The target, a bacterial KANL3/Tex30 alpha/beta hydrolase-like domain-containing protein: MIGELGSDGLVIGGKSMGGRMASLVADECEVAGLVCLGYPFHPPAKPEKTRTEHLAGLVTPTLVVQGDRDRFGTPEEVAGYELSGSIHVHWIPDGDHDLVPRKRSGRTAEQNWVEATEEILGFLNRIVG

The starting binder, a 124-residue nanobody: QVQLQESGGGLVQAGGSLRLSCAASGRTSSIKVMGWFRQAPGKEREFVAAVHWFGDITYYADSVKGRFTISRDNAKNTVFLQMNSLKPEDTAVYYCAGSRRRRYVDEESAYAYWGKGTQVTVSS

Co-folded model of the target and the binder:
């Protein structure tokens, strides 16, 4: 991780477990922001094994872009979690863990990725100006 | 570079209320946290409250929890401290402070920008 002077404009993140790993170091490294795509709130088959304890105290501005059909954490499950006020979760309609919608939804993967990109850009503009 | 100006101090009877304001001007984009500290005569300056500029995160010293509320108006670059149920021991000069850091918000050394202070006097 880059030192304090080098991290003022740095945004870190990743997809799935990469985003979780970034979330564990974001505050210590004092980065400008954190972006997680498909945060793995729990293993799909074990919803009680949550990976959310450190998220309650996270002070780094954070955007989570999550499909609303993501088996690693659904809107109903996440609404019950204790998440820091620094965290905003944006739900992508009908998206799975890769944000891919079902064909019958009337949405395409490209539409979902465009929406995700627009949310990320809006977030970045808010935190670095 | 960054200038902080407090207002709203004064004399109030115990049990009363005051609202302090702190207007930030200059290159304020570097500010991540705004805080209030206070210094009573003969004492060290102590932390009172802080609020993150991004997100809904606030902090309070134990001595003021439930009585003081910190808030912000980002459009006006202003932070407020609503002080209710004031006690004589709240008498102090109150300083607005700005930090470029998001951690260690209760530590004076984390704050880079300071106002000149405003006097709050609570009489019995």
């Amino acid at each position: 991780m880059i030192g304090e002077l080098g991290s003022d404009g740095l945004v870190i993140g990743g997809k799935s477990m990469g985003g979780r790993m970034a979330s564990l170091v974001a505050d210590e490294c004092e980065v400008a922001g954190l972006v997680c795509l498909g945060y793995p709130f729990h293993p799909p088959a074990k919803p009680e094994k949550t990976r959310t304890e450190h998220l309650a105290g996270l002070v780094t501005p954070t955007l989570v872009v999550q499909g609303d059909r993501d088996r690693f954490g659904t809107p109903e499950e996440v609404a019950g979690y204790e998440l820091s006020g620094s965290i905003h979760v944006h739900w992508i309609p009908d998206g799975d863990h890769d944000l891919v919608p079902r064909k019958r939804s009337g949405r395409t993967a490209e539409q979902n990725w465009v929406e995700a990109t627009e949310e990320i850009l809006g977030f970045l503009n808010r935190i670095v100006g | 570079q960054v200038q902080l100006q407090e207002s709203g101090g004064g004399l109030v009877q115990a049990g009363g209320s005051l609202r302090l304001s702190c207007a930030a001007s200059g290159r304020t984009s570097s500010i991540k946290v705004m805080g209030w500290f206070r210094q009573a005569p003969g004492k060290e300056r102590e932390f009172v409250a802080a609020v993150h500029w991004f997100g809904d995160i606030t902090y309070y010293a134990d001595s003021v929890k439930g009585r003081f509320t910190i808030s912000r108006d980002n459009a006006k670059n202003t932070v407020f401290l609503q002080m209710n149920s004031l006690k004589p021991e709240d008498t102090a000069v109150y300083y607005c402070a700005g930090s470029r850091r998001r951690r260690y918000v209760d530590e004076e050394s984390a704050y880079a920008y300071w106002g000149k202070g405003t006097q709050v006097t609570v009489s019995s």

The site combines an acidic patch around target Asp27 and Glu30, a nonpolar surface including Val59, Pro61, Phe123 and Ile127, and a loop spanning Ser84 to Ser86. Residues are numbered sequentially along each chain, without an antibody scheme. Every structure and outcome here is computed, not measured. Each round alters the baseline, the best design so far.

Binder Ile57, in CDR2, rests against target Val59, Gly85 and Ser86. Is Ile57Arg predicted to be affinity-enhancing, affinity-reducing or neutral?

Strongly affinity-reducing, in the prediction, so the baseline stands. No reliable bound arrangement emerges, but a long, charged side chain plausibly suits the nonpolar Val59 poorly.

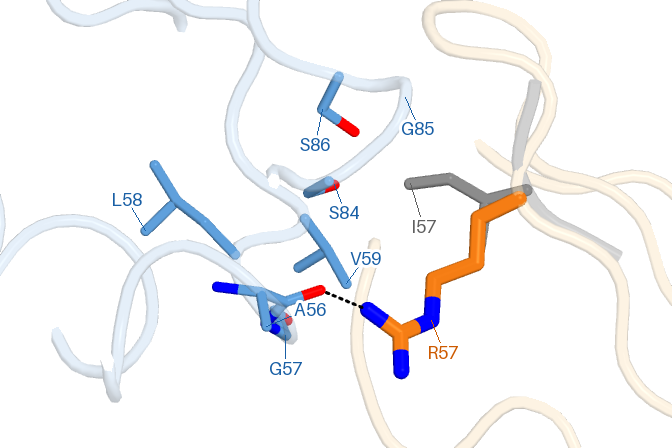
Ile57Arg near target Val59, Gly85 and Ser86, with the old side chain gray, the new one orange and target residues blue. Dashes in these pictures mark polar contacts in a single prediction; a bond that most other predictions lack is treated as absent in the text.

Binder Arg101, in CDR3, lies against target Glu30 and forms a salt bridge with it. Is Arg101Lys bad news for binding?

Yes, predicted binding suffers, and arginine stays. The variant cannot be placed with confidence. Since lysine keeps the charge, arginine's reach or its broad, hydrogen-bonding guanidinium group may matter too.

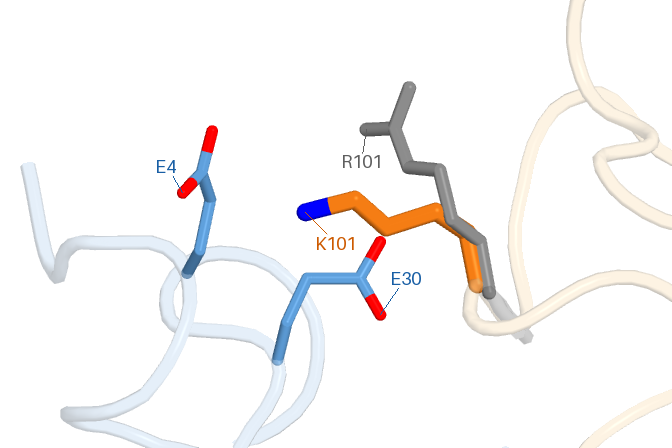
Arg101Lys with target Glu4 and Glu30.

Binder Arg103, also in CDR3, leans on target Glu30. Does Arg103Ala leave binding unchanged?

No, computed binding falls sharply, and the substitution is dropped. There is no dependable model of the complex, though alanine presumably gives up both contact surface and a positive charge beside the acidic patch.

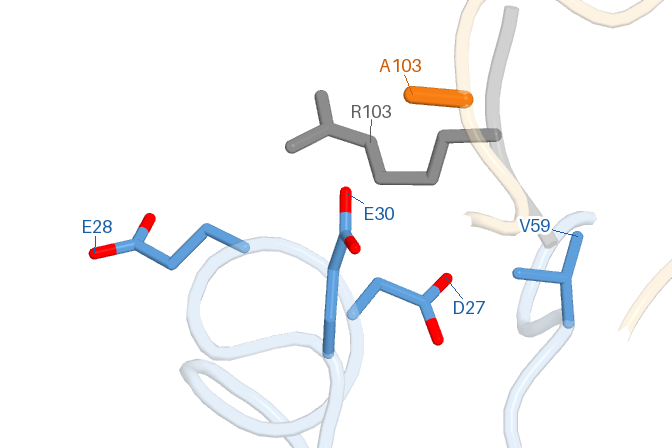
Arg103Ala with target Asp27, Glu28 and Glu30.

In CDR2, binder Phe54 contacts target Pro61, Arg126 and Ile127, while binder Ile57 meets target Val59, Gly85 and Ser86. What happens to binding with Phe54Tyr and Ile57Thr together?

It is predicted to drop steeply, and neither is kept. The binder finds no convincing placement. The smaller, more polar threonine may cover Val59 less well, but this round cannot separate the two substitutions.

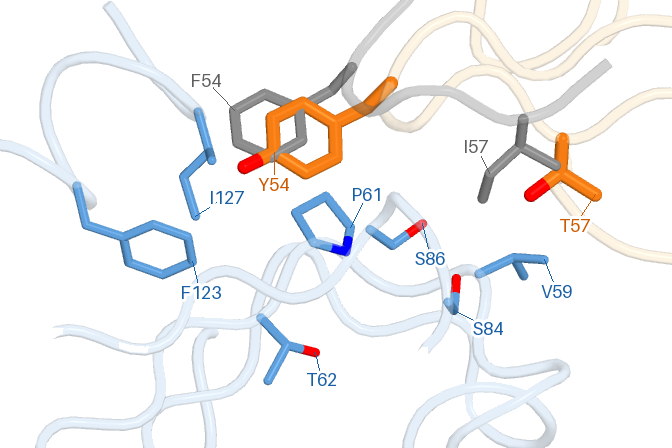
Phe54Tyr and Ile57Thr with target Val59, Pro61, Phe123 and Ile127.

Binder Gly55, in CDR2, grazes target Gly85 and Ser86, which binder Ile57 contacts along with target Val59. True or false: relative to the baseline, Gly55Ser with Ile57Thr would favor binding.

False; the pair is expected to disfavor it greatly, so the baseline holds. The bound geometry is uncertain. Ile57Thr now appears in two losing pairs, which makes it a suspect, although serine could also disturb a turn that relies on glycine's flexibility.

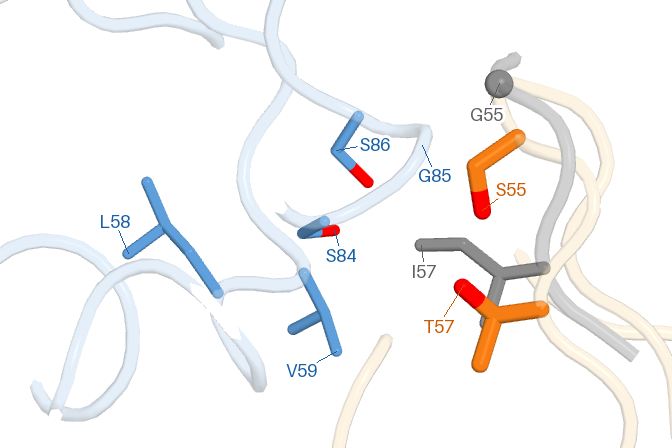
Gly55Ser and Ile57Thr with target Val59, Gly85 and Ser86.

The binder's Tyr59, in CDR2, only brushes the target's Val59. Does Tyr59Lys leave binding intact?

Yes, and predicted binding improves, so Lys59 joins the baseline. The lysine makes no consistent contact with the target, so contacts do not explain the gain. Extra positive charge facing an acidic target is one possibility.

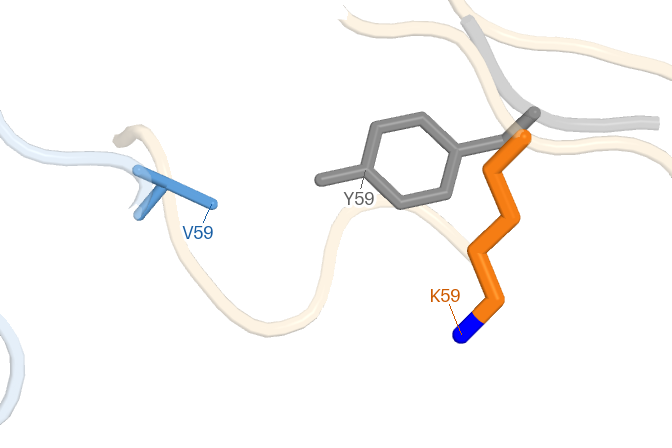
Binder Tyr59Lys with target Val59.

Binder Gly55 sits at the edge of target Gly85 and Ser86, and binder Arg101 pairs with target Glu30. Would you class Gly55Ser plus Arg101Leu as affinity-enhancing, affinity-reducing or neutral?

Affinity-reducing, by a wide computed margin, and both are discarded. No trustworthy complex results. Leucine cannot form a salt bridge, a likely cost, though the serine may contribute as well.

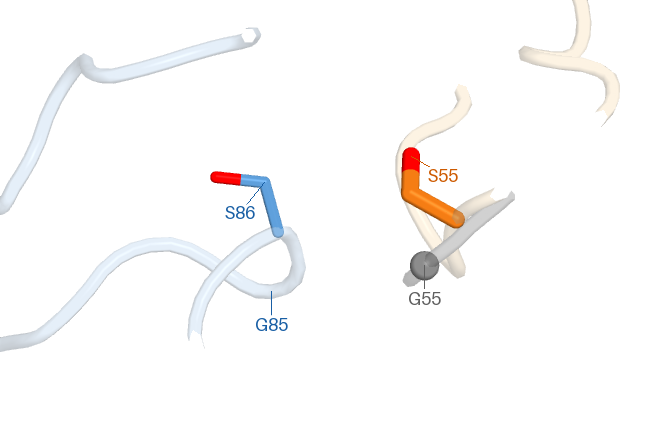
Gly55Ser with target Gly85 and Ser86.

Binder Asp56, in CDR2, shares a backbone-to-backbone hydrogen bond with target Gly85, and its neighbor Ile57 touches target Val59, Gly85 and Ser86. Is Asp56Gln with Ile57Leu bad news for binding?

No, good news: predicted binding rises, and both enter the baseline. Gln56 keeps the backbone bond, while Leu57 settles against Val59 alone. Leucine preserves nonpolar character, and glutamine removes a negative charge that an acidic target might repel, but either could be responsible.

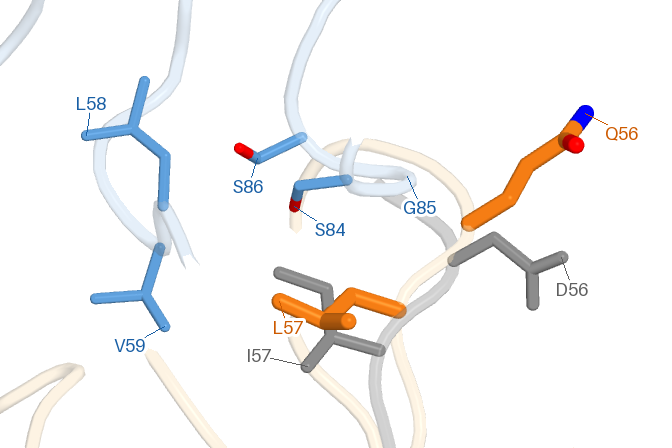
Asp56Gln and Ile57Leu with target Val59, Gly85 and Ser86.

Binder Phe54 now nestles against target Pro61, Phe123 and Ile127. Binder Arg102, in CDR3, hydrogen-bonds to the backbone of target Val31 and lies along Val59 and Pro61. Does Phe54Ser with Arg102Pro leave binding unchanged?

No, modelled binding declines severely, and the baseline is retained. With no reliable structure, the cause is an inference: serine gives up the ring covering the nonpolar surface, and proline may bend CDR3 out of shape.

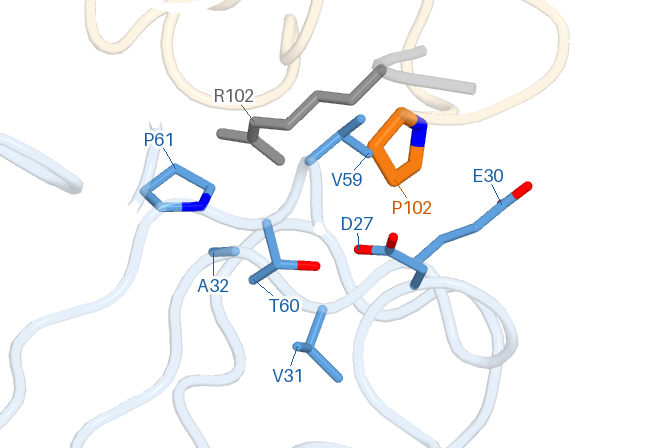
Arg102Pro with target Val31, Val59 and Pro61.

Binder Gln56 holds the backbone bond to target Gly85, and binder Leu57 covers target Val59. What happens to binding in the variant with Gln56His and Leu57Ser?

It is predicted to weaken greatly, so neither carries forward. His56 has no lasting target contact, and Ser57 merely skims target Leu58, Val59 and Ser84. Elsewhere, binder Phe54 trades target Phe123 for Ser86, while target Glu30 gains packing from binder Arg101 and a hydrogen bond from the backbone of binder Arg102. These additions apparently fail to offset the loosening of CDR2.

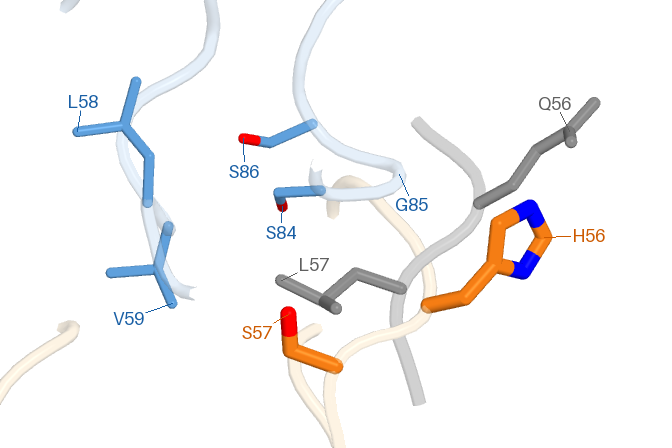
Gln56His and Leu57Ser with target Leu58, Val59, Ser84 and Gly85.

Binder Leu57 and Arg102 both touch target Val59, and the arginine also reaches target Pro61 and the Val31 backbone. True or false: Leu57Gly with Arg102Leu would favor binding over the baseline.

False; predicted binding is far poorer, and the pair is set aside. The variant has no well-defined position on the target. Glycine removes the nonpolar side chain at 57, which fits earlier losses there, but the effect of Leu102 is not isolated.

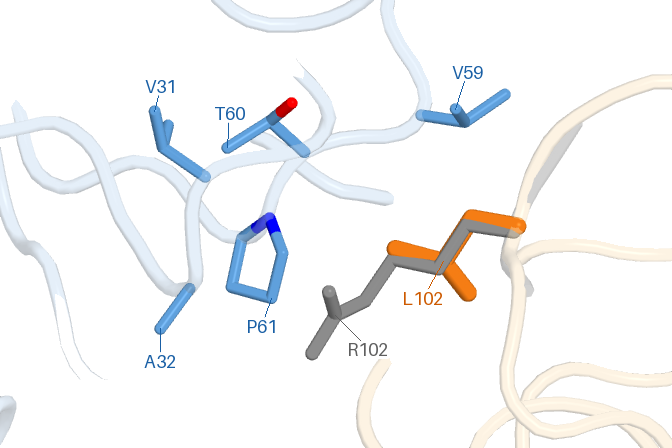
Arg102Leu, overlaid on the baseline's pose, with target Val31, Val59 and Pro61.

Binder Gly55 lightly touches target Gly85, and binder Arg102 still contacts target Val31, Val59 and Pro61. Does Gly55Phe with Arg102Leu leave binding intact?

No, it heavily impairs computed binding, and the baseline stays. Again no credible complex forms. A bulky ring at 55 may crowd the target loop or strain the CDR2 turn, though this pair alone cannot assign blame.

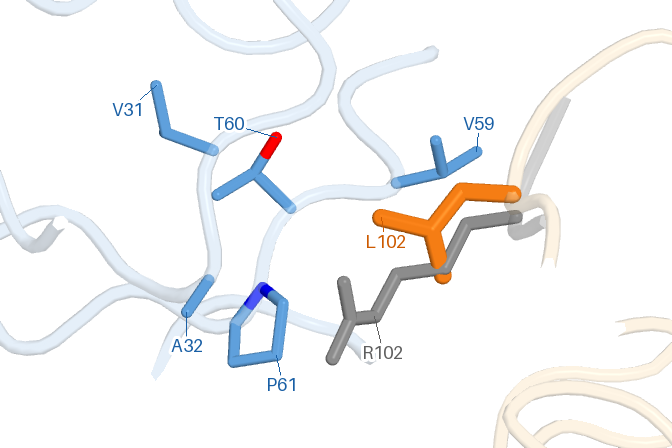
Arg102Leu in this variant, superimposed on the baseline's pose, with target Val31, Val59 and Pro61.

Binder Phe54 sits on target Pro61, Phe123 and Ile127, and binder Arg102 spans target Val31, Val59 and Pro61. Is Phe54Tyr plus Arg102Leu affinity-enhancing, affinity-reducing or neutral?

Affinity-enhancing, as modelled, and both join the baseline. Tyr54 keeps the same partners, while Leu102 retains only Pro61 and loses the hydrogen bond. The contacts offer no clear reason for the gain, though an aromatic ring and a leucine both suit a nonpolar surface. Each substitution appeared in losing pairs, which suggests that the accompanying changes at 55 or 57 drove those losses.

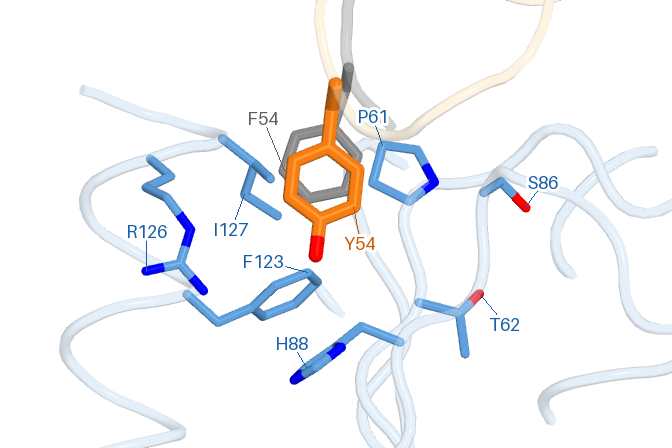
Phe54Tyr with target Pro61, Phe123, Arg126 and Ile127.

Binder Arg101 keeps its salt bridge to target Glu30 in the new baseline. Is Arg101Val bad news for binding?

Yes, predicted binding suffers badly, and arginine remains. The variant's placement is unresolved, but a short, uncharged valine cannot pair with glutamate. Together with the lysine result, this points to a need for both arginine's charge and its shape.

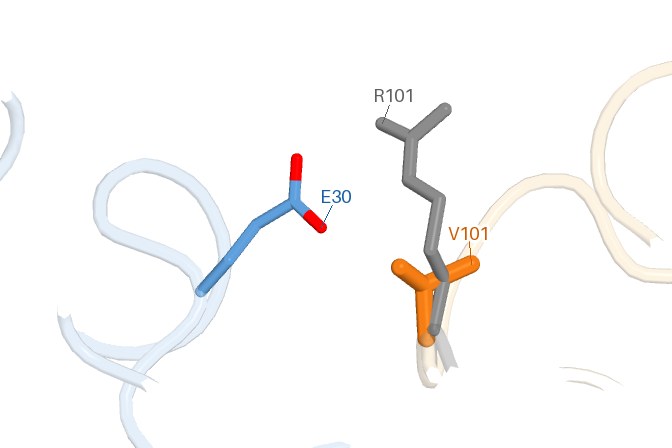
Arg101Val, laid over the baseline's pose, with target Glu30.

Binder Arg101 bridges to target Glu30, and binder Arg103 lies against target Asp27 and Glu30. Does Arg101Phe with Arg103Tyr leave binding unchanged?

No, expected binding goes far down, and neither is adopted. No dependable bound structure is found. The rings supply bulk without positive charge, probably a poor match for the acidic patch.

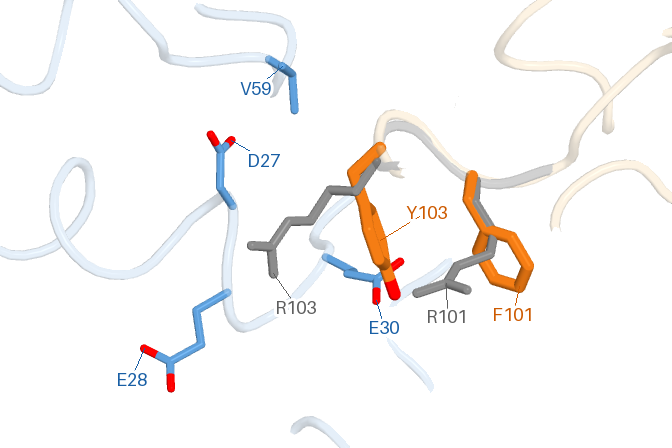
Arg101Phe and Arg103Tyr, overlaid on the baseline's pose, with target Asp27, Glu28 and Glu30.

The best design overall carries Phe54Tyr, Asp56Gln, Ile57Leu, Tyr59Lys and Arg102Leu: QVQLQESGGGLVQAGGSLRLSCAASGRTSSIKVMGWFRQAPGKEREFVAAVHWYGQLTKYADSVKGRFTISRDNAKNTVFLQMNSLKPEDTAVYYCAGSRRLRYVDEESAYAYWGKGTQVTVSS

It is predicted to bind far better than the start, with moderate confidence in the modelled interface. There, binder His52 still rests on target Val59, and binder Lys32, in CDR1, hydrogen-bonds to the backbone of target Asp8; no round tests either.

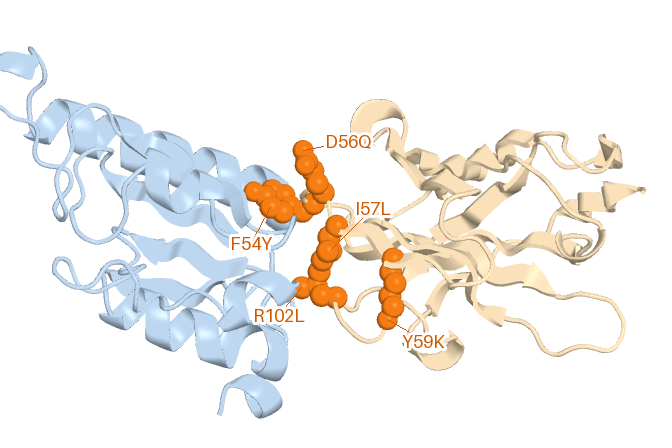
The whole final complex, with the target pale blue, the binder pale orange and side chains that differ from the start as orange spheres.

The predictions favor a binder that meets this target's acidic patch with arginines at 101 and 103. For the nonpolar surface, they favor an aromatic ring at binder 54 over target Pro61, Phe123 and Ile127, and leucine or isoleucine at binder 57 against target Val59. Leucine serves at binder 102, at least alongside Tyr54. They also favor keeping the backbone bond from binder 56 to target Gly85, with glycine at binder 55 and lysine at binder 59. The changes to avoid are replacing Arg101 or Arg103 and putting a charged, polar or tiny residue at 57. On the evidence of paired substitutions only, so are a side chain at 55, serine at 54 and proline at 102.